# Shaping a nanobody against a Pseudomonas PAAR protein

A tryptophan on a β-strand offers the largest side chain of this binding site, a broad aromatic surface among smaller hydrophobic residues, charged loops and a helix. It belongs to our target, a zinc-binding Pro-Ala-Ala-Arg (PAAR) domain protein involved in type VI secretion in Pseudomonas.

Target sequence: MTYVVREGDSTTTGGVVLSASGSHMWEDRRLARMGDPVWCELCAQVGFIAQGNPTFIDELVAVATHGQAVRCGCADGTHHLIASQDQLQADMEATIDIPKDMAEKARKRAKHMTRARRKSHEPLA

Starting nanobody: QVQLQESGGGLVQAGGSLRLSCAVSGITVSDYVMYWYRQAPGKQRELVAIIIRNGRRLYADSAKGRFTISRDNTKNTVYLQMDNLKPEDTAVYYCNADDNYEEYWGQGTQVTVSS

Predicted starting complex, target first:
């Protein structure tokens, strides 16, 4: 499906898109993109949007659409996005995986949000 | 200048209650995803609760059924109501604000639960 996913949308594990980075809004909620943090209720961890639709690009990052994958602590294929609206759509059904370097940044951020470890560049205080 | 200031911690007996506050200035709390974390001595900091911009509240397994996060937009303040406290809840509690671009931390408030 081509329905655009937004901040606050639910997921198949009972989770939610925590914060969306899109530069646009639809009905007062930001469009979600690859790398955005997602709560996974099943594993009680923060994961990230691991797929996007390449026919809808927002500032060089693909917007996420319904059914695209979230990477979290669960097995691959368990966690998918659920769009809450059916009006704003990508042009075509298409899926790309998050690029490796972007995935690593998203994974580190999601791990930080789950455990709140100090980043290596932050002061020890 | 952005400041997050936690308060409301202290010493409480097991089974008791505390309400933590995170007073925020320099940003609007409803524009951010707000978090409570805690760190016990010798342990890694762990997530406790989240309130996202639309007001949906999420909890770590250790907090479910006992803790409640809330937000008062008129006071620009986030709360953590902690009920049925246990000695394992003893920690420094931190609030955090995050909007995908900027992240801010408070300095923490100590909660000590005696048996």
């Amino acid at each position: 499906m081509t329905y655009v996913v937004r901040e606050g949308d639910s997921t198949t594990t009972g989770g939610v898109v925590l914060s969306a980075s899109g530069s646009h809004m639809w009905e007062d909620r930001r469009l979600a993109r690859m790398g955005d943090p997602v709560w996974c209720e099943l594993c009680a961890q923060v994961g990230f949007i691991a797929q996007g639709n390449p026919t809808f690009i927002d500032e060089l990052v693909a917007v996420a659409t319904h059914g695209q994958a979230v990477r979290c602590g669960c097995a691959d294929g368990t966690h998918h996005l659920i769009a809450s609206q059916d009006q704003l759509q990508a042009d075509m059904e298409a899926t790309i995986d998050i690029p490796k370097d972007m995935a690593e940044k998203a994974r580190k951020r999601a791990k930080h949000m789950t455990r709140a470890r100090r980043k290596s560049h932050e002061p020890l205080a | 200048q952005v400041q997050l200031q936690e308060s409301g911690g202290g010493l409480v007996q097991a089974g008791g209650s505390l309400r933590l506050s995170c007073a925020v200035s320099g940003i609007t709390v409803s524009d951010y995803v707000m978090y409570w974390y805690r760190q016990a001595p010798g342990k890694q900091r762990e997530l406790v609760a989240i309130i996202i911009r639309n007001g949906r509240r999420l909890y770590a397994d250790s907090a479910k059924g006992r803790f409640t996060i809330s937000r008062d937009n008129t006071k620009n303040t986030v709360y953590l109501q902690m009920d049925n406290l246990k000695p394992e809840d003893t920690a420094v509690y931190y609030c955090n604000a995050d909007d995908n671009y900027e992240e801010y931390w408070g300095q923490g408030t100590q909660v000590t639960v005696s048996s």

Every structure and outcome here is a computed prediction, with no measured affinity behind it. Numbering runs sequentially along each chain rather than by an antibody scheme.

At the start, the nanobody's CDR2 loop covers the target's Val16, Leu18 and Trp39 and reaches its Glu7. CDR3 makes polar contacts around target Ser19, Arg109 and His112, while the framework meets target Met113 to Ala116. Each step alters the working design, the best nanobody so far, and is compared with it.

## Step 1: leucine in place of Val33

Leucine in place of Val33, in CDR1, leaves computed binding about level. Valine only grazes the target's Leu18 and Ser19, and the longer leucine settles against Leu18. However, the binder's Ile50 loses that same partner and its Asn100 loses contact with Ser19, so gains and losses may cancel. Valine stays.

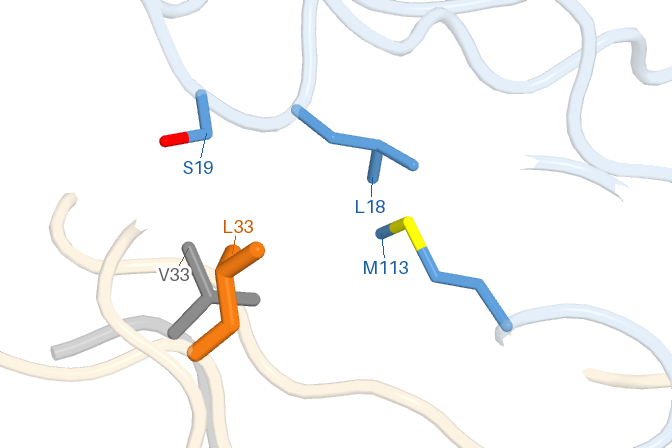
Leucine in place of Val33 near target Leu18, Ser19 and Met113, with the old side chain gray, the new one orange and target residues blue. Here and below, any dashes link polar atoms that lie close in one sampled model; the description keeps to bonds found in a majority of the models.

## Step 2: tryptophan in place of Tyr35, leucine in place of Asp98

The pair is expected to hurt binding and is dropped. In CDR1, tryptophan keeps tyrosine's contact with the target's Met113 and also reaches its Leu18 and Val46. In CDR3, leucine cannot form aspartate's salt bridge to target Arg109. Losing that charge pair may outweigh the added packing, though the changes are not tested separately.

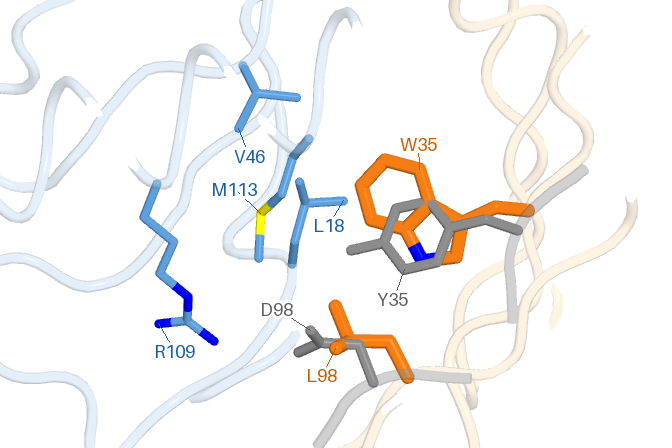
Tryptophan in place of Tyr35 and leucine in place of Asp98, with target Leu18, Val46, Arg109 and Met113.

## Step 3: glutamate in place of Arg53

Computed binding goes down sharply with this CDR2 change. Arginine lies against the target's Glu7 and forms a salt bridge with it, whereas glutamate brings a negative charge close to another. Attraction presumably turns into repulsion, and arginine is retained.

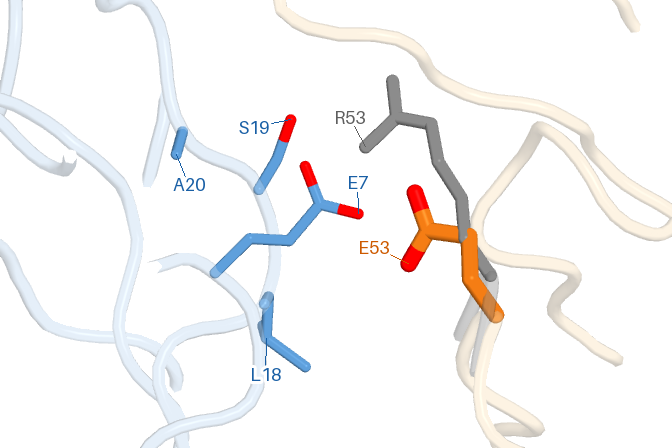
Glutamate in place of Arg53, beside target Glu7, Leu18, Ser19 and Ala20.

## Step 4: lysine in place of Arg56

Lysine at this CDR2 position ranks about the same as arginine, and the working design stands. It still rests on the target's Val16 but gives up arginine's hydrogen bond to the backbone of target Gly14. That bond appears to be dispensable.

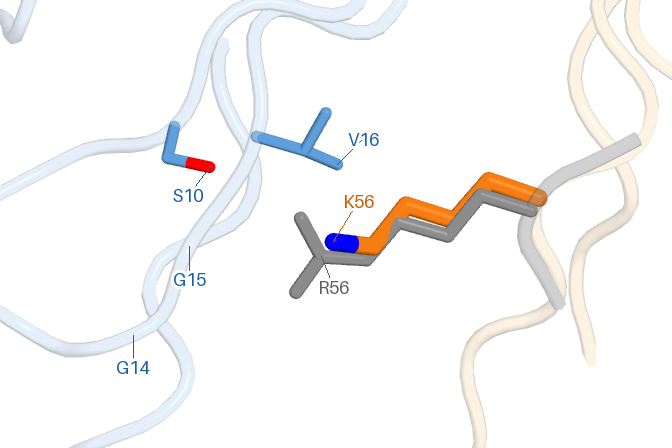
Lysine in place of Arg56, with target Ser10, Gly14, Gly15 and Val16.

## Step 5: glycine in place of Arg53

Glycine is predicted to diminish binding and is discarded. With no side chain, it loses both the packing and the salt bridge at the target's Glu7. The penalty is smaller than with glutamate, which fits the idea that removing an attraction costs less than reversing it.

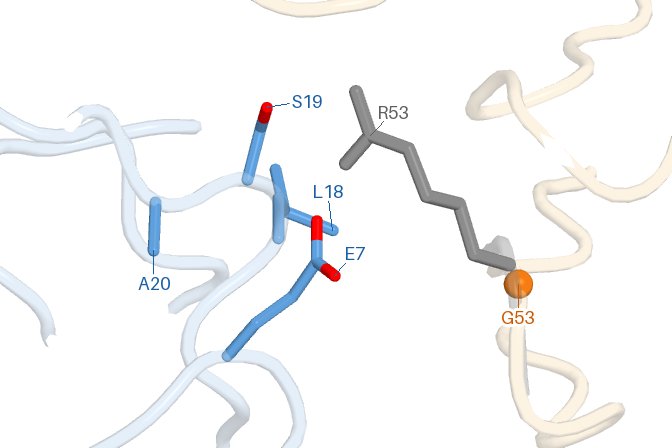
Glycine in place of Arg53, near target Glu7, Leu18 and Ser19.

## Step 6: methionine in place of Asp99

This CDR3 variant ranks lower, so aspartate remains. Asp99 only brushes the target's Ser19, and methionine finds no stable partner. Next door, the binder's Asn100 loses hydrogen bonds to target Arg109 and the Ser19 backbone. The cost may therefore be indirect, through the shape of the loop.

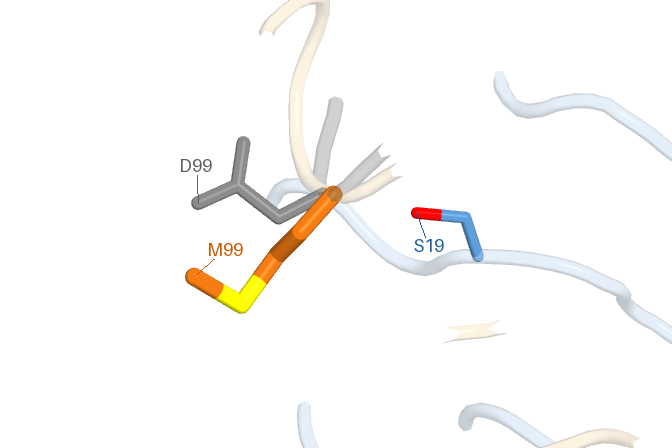
Methionine in place of Asp99, shown with target Ser19.

## Step 7: serine in place of Ile50, proline in place of Leu58

Together these CDR2 changes send computed binding far down, and they are set aside. Isoleucine covers the target's Leu18 and Trp39, and leucine covers its Val16 and Trp39. The variant cannot be placed reliably on the target, so its contacts are unknown. A small polar serine could leave this hydrophobic patch uncovered, and proline could distort the backbone.

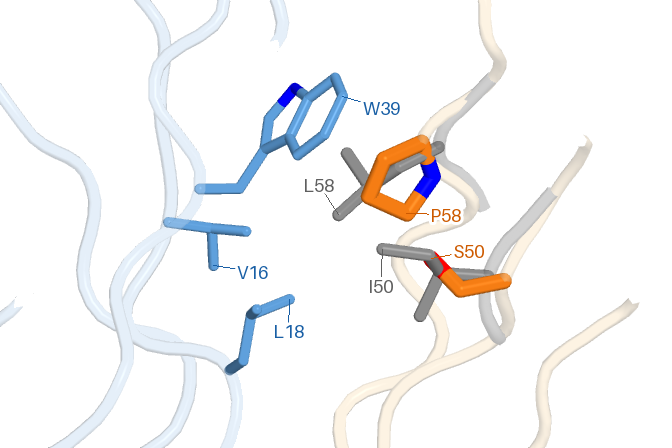
Serine in place of Ile50 and proline in place of Leu58, overlaid on the earlier design's pose beside target Val16, Leu18 and Trp39.

## Step 8: proline in place of Leu58

On its own, proline is predicted to boost binding, and it enters the working design. Its ring stays against the target's Trp39, although leucine's contact with Val16 is gone. The binder's Arg56 trades its hydrogen bond to the target's Gly14 backbone for one to Ser10. These contacts do not clearly explain the gain, but the result points to serine at 50 as the likely trouble in step 7.

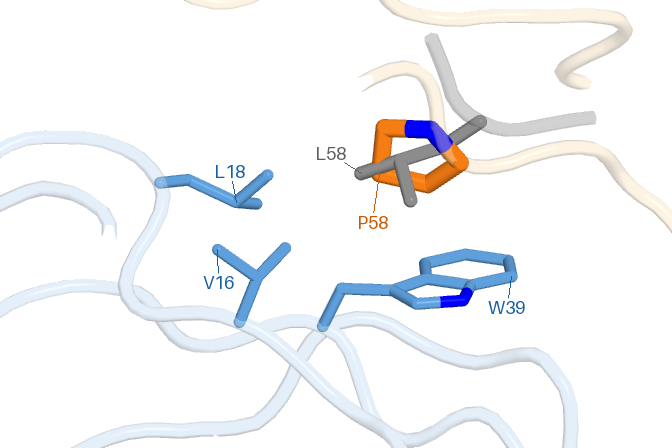
Proline in place of Leu58, with target Val16, Leu18 and Trp39.

## Step 9: serine in place of Arg53, phenylalanine in place of Tyr59

This CDR2 combination ranks much lower and is not kept. Serine offers the target's Glu7 a hydrogen bond where arginine supplies a salt bridge, packing and, by now, a bond to target Ser19. Phenylalanine lies against target Trp39 more fully than tyrosine, and its backbone bonds to target Glu41. Meanwhile the binder's Lys64 loses its salt bridge to Glu41, and its Asp61 comes near that like charge. Poorer charge pairing at both glutamates may account for the fall.

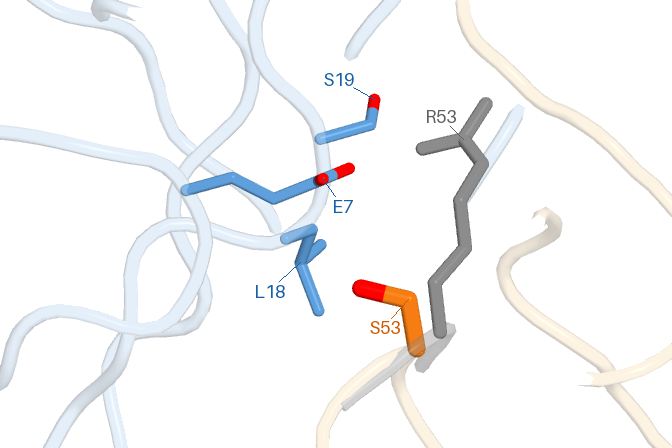
Serine in place of Arg53, beside target Glu7, Leu18 and Ser19.

## Step 10: aspartate in place of Tyr35

Computed binding hardly moves, and tyrosine stays. Its ring touches the target's Met113, whereas the short aspartate makes no lasting contact. We can infer that this piece of packing contributes little.

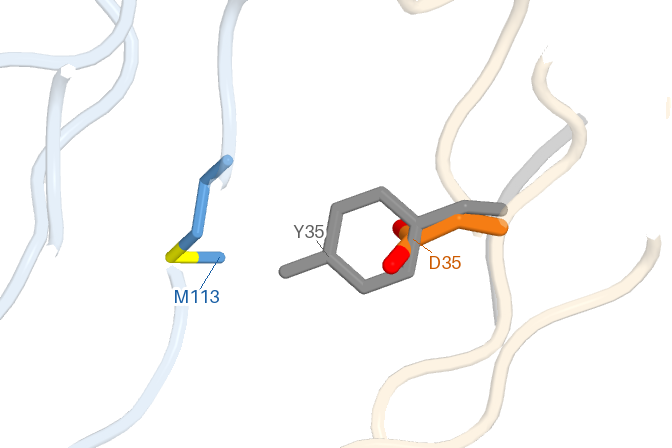
Aspartate in place of Tyr35, shown with target Met113.

## Step 11: leucine in place of Val33, valine in place of Pro58

The two changes are expected to help, and both are carried forward. Leucine extends to the target's Leu18 and Ser19, which the old valine only skims. At 58, valine takes over proline's contact with target Trp39, and its branched shape generally suits a β-strand. Leucine alone was neutral in step 1, but in a different background, so neither change can claim the gain.

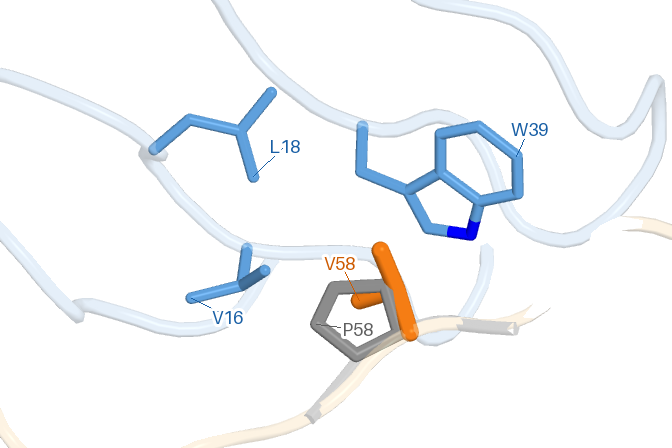
Valine in place of Pro58, with target Val16, Leu18 and Trp39.

## Step 12: leucine in place of Arg53

With leucine here, computed binding goes down, and arginine is retained. The salt bridge to the target's Glu7 and the hydrogen bond to its Ser19 disappear, leaving only a glancing contact with Glu7. A hydrocarbon side chain seems a poor match for these polar partners.

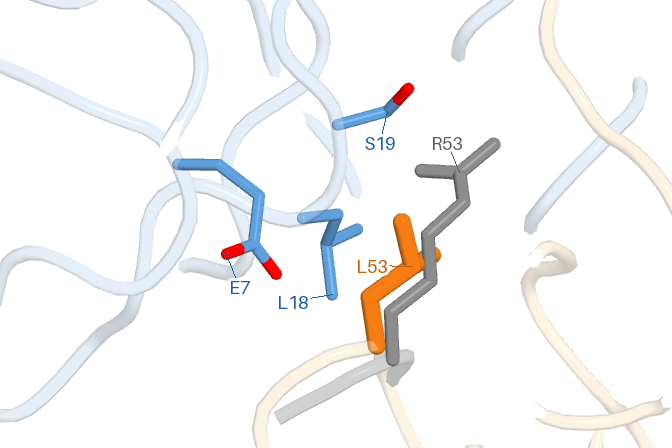
Leucine in place of Arg53, near target Glu7, Leu18 and Ser19.

## Step 13: alanine in place of Tyr35, valine in place of Arg56, glycine in place of Asn100

This variant ranks higher and becomes the working design. Alanine lets go of the target's Met113. Valine keeps the contact with target Val16 but not arginine's hydrogen bonds to Ser10 and the Gly15 backbone. Glycine gives up asparagine's bonds to target Ser19 and Arg109. Elsewhere, the binder's Arg53 regains packing against target Glu7.

Hydrogen bonds at an exposed edge compete with water and often add little, and smaller side chains may let the nanobody seat better. That remains an inference, and the gain belongs to the changes as a group.

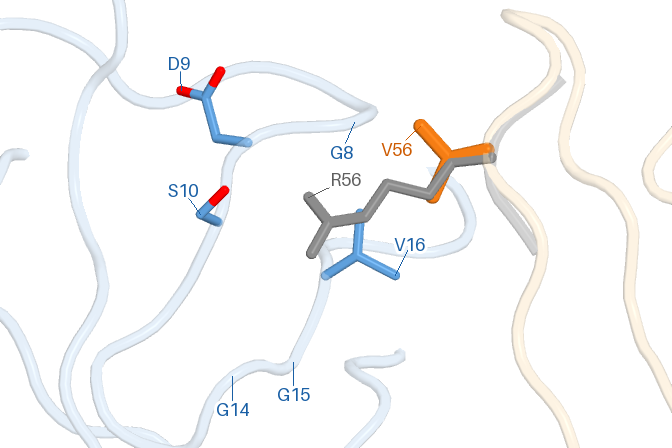
Valine in place of Arg56, with target Gly8, Ser10, Gly15 and Val16.

## Step 14: phenylalanine in place of Ile52, glutamate in place of Tyr59, leucine in place of Tyr101

These changes are predicted to diminish binding greatly, and none is kept. Beforehand, Ile52 in CDR2 rests on the target's Leu18, while Tyr59 and CDR3's Tyr101 lightly touch its Trp39 and Ser21, respectively. The variant has no trustworthy bound position. A bulky ring at 52 might crowd the hydrophobic patch, or glutamate might repel target Glu41, but we cannot tell.

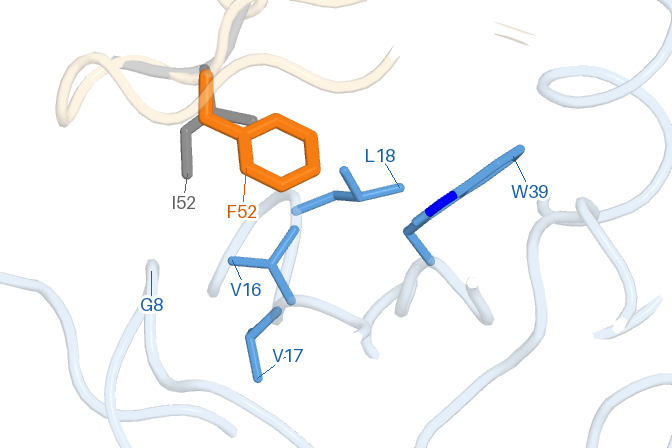
Phenylalanine in place of Ile52, superimposed on the earlier design's pose near target Val16, Leu18 and Trp39.

## Step 15: leucine in place of Ile52, phenylalanine in place of Tyr101

Computed binding goes down for this conservative pair, so the working design stands. Leucine keeps isoleucine's contact with the target's Leu18 and adds its Val16. Phenylalanine loses tyrosine's faint touch on target Ser21. Nothing in these contacts clearly accounts for the decline.

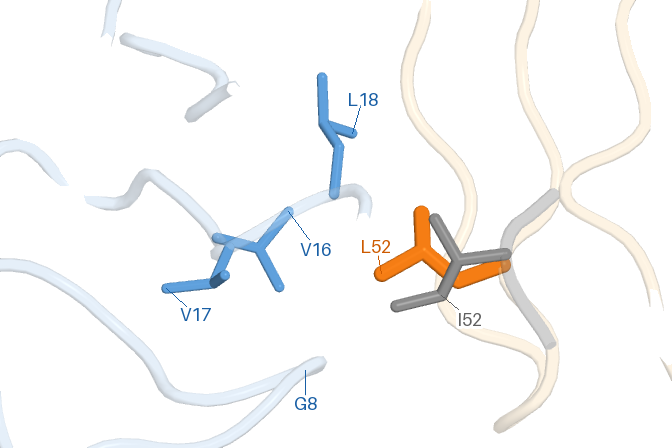
Leucine in place of Ile52, with target Gly8, Val16, Val17 and Leu18.

## Step 16: serine in place of Arg53, leucine in place of Val56, histidine in place of Tyr59

The variant ranks far lower and is discarded. Serine again reduces the salt bridge with the target's Glu7 to a hydrogen bond. Leucine meets target Gly8 instead of Val16, and histidine, like tyrosine, only skims target Trp39. Earlier steps make the lost arginine a likely contributor, though the other changes may add to the cost.

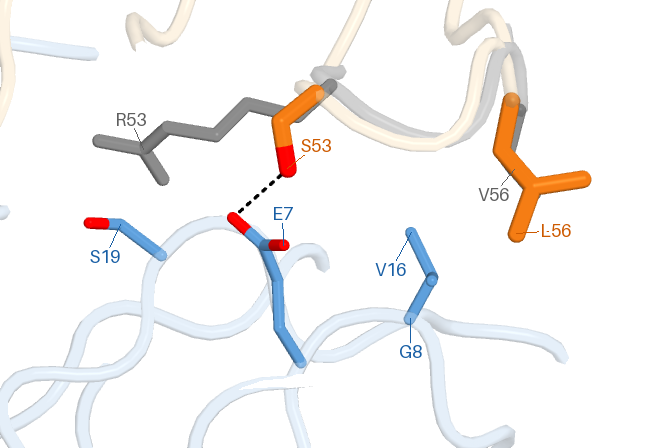
Serine in place of Arg53 and leucine in place of Val56, with target Glu7, Gly8, Val16 and Ser19.

## Step 17: methionine in place of Arg53

Methionine is expected to hurt binding, and arginine stays. Long and flexible, it preserves the packing against the target's Glu7 but cannot form the salt bridge. This comparison suggests that arginine's value lies in its charged tip as well as its reach.

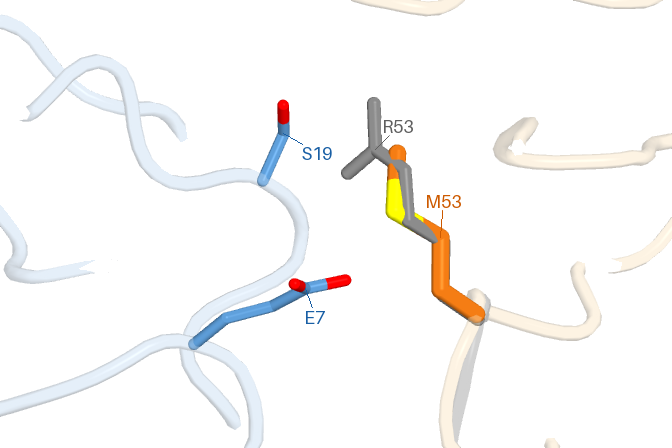
Methionine in place of Arg53, beside target Glu7 and Ser19.

## Step 18: leucine in place of Val56, tyrosine in place of Glu103

The pair ranks lower and is not adopted. Leucine once more shifts the contact from the target's Val16 to its Gly8. In CDR3, tyrosine still lies against target His112 but lacks glutamate's hydrogen bond to it. Either loss could be responsible.

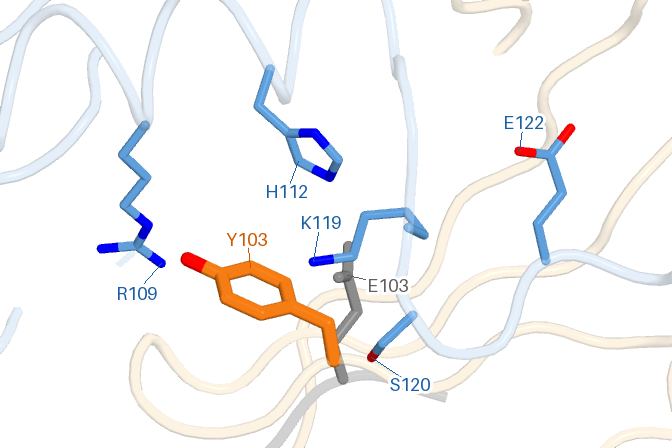
Tyrosine in place of Glu103, with target Arg109, His112, Lys119 and Glu122.

## What this target wants from a binder

The best design is the one from step 13, and it ranks far above the start, with a confidently predicted interface. It differs from the starting nanobody by Leu33, Ala35, Val56, Val58 and Gly100.

Final nanobody: QVQLQESGGGLVQAGGSLRLSCAVSGITVSDYLMAWYRQAPGKQRELVAIIIRNGVRVYADSAKGRFTISRDNTKNTVYLQMDNLKPEDTAVYYCNADDGYEEYWGQGTQVTVSS

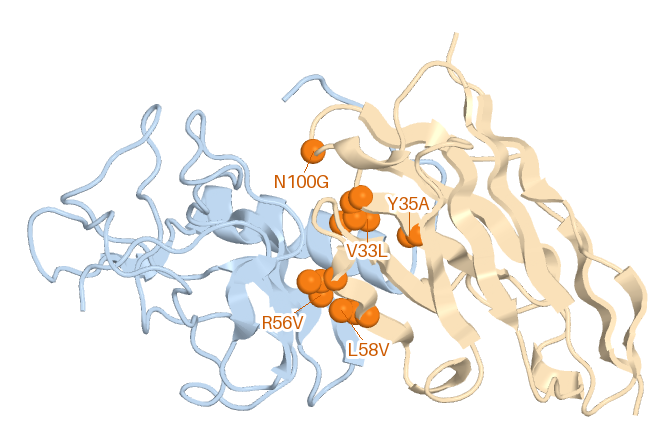
The whole final complex, with the target pale blue, the binder pale orange and side chains that differ from the start as orange spheres.

Above all, the predictions favor arginine at binder position 53, paired with the target's Glu7. Every replacement tried ranks lower, and reversing the charge is especially costly.

They also favor moderate aliphatic side chains over the hydrophobic patch: binder Leu33, Ile50 and Ile52 on target Leu18, Val56 on target Val16, and Val58 on target Trp39. Variants with serine at 50, a replacement at 52 or leucine at 56 all fare worse, though each carries other changes too. Positions 35 and 100 can be small, and Asp99 is better left alone than turned into methionine.

Around the patch, the favored design keeps binder Asp98 with target Arg109, Lys64 with target Glu41, and Glu103 with target His112. Its framework residues Tyr37, Arg45, Leu47 and Trp105, never varied here, hold the target's stretch from Met113 to Ala116, with Leu47 also touching Trp39. Overall, the predictions favor keeping these charged and polar pairs, and avoiding both acidic side chains near the target's glutamates and bulk added merely to make more contact.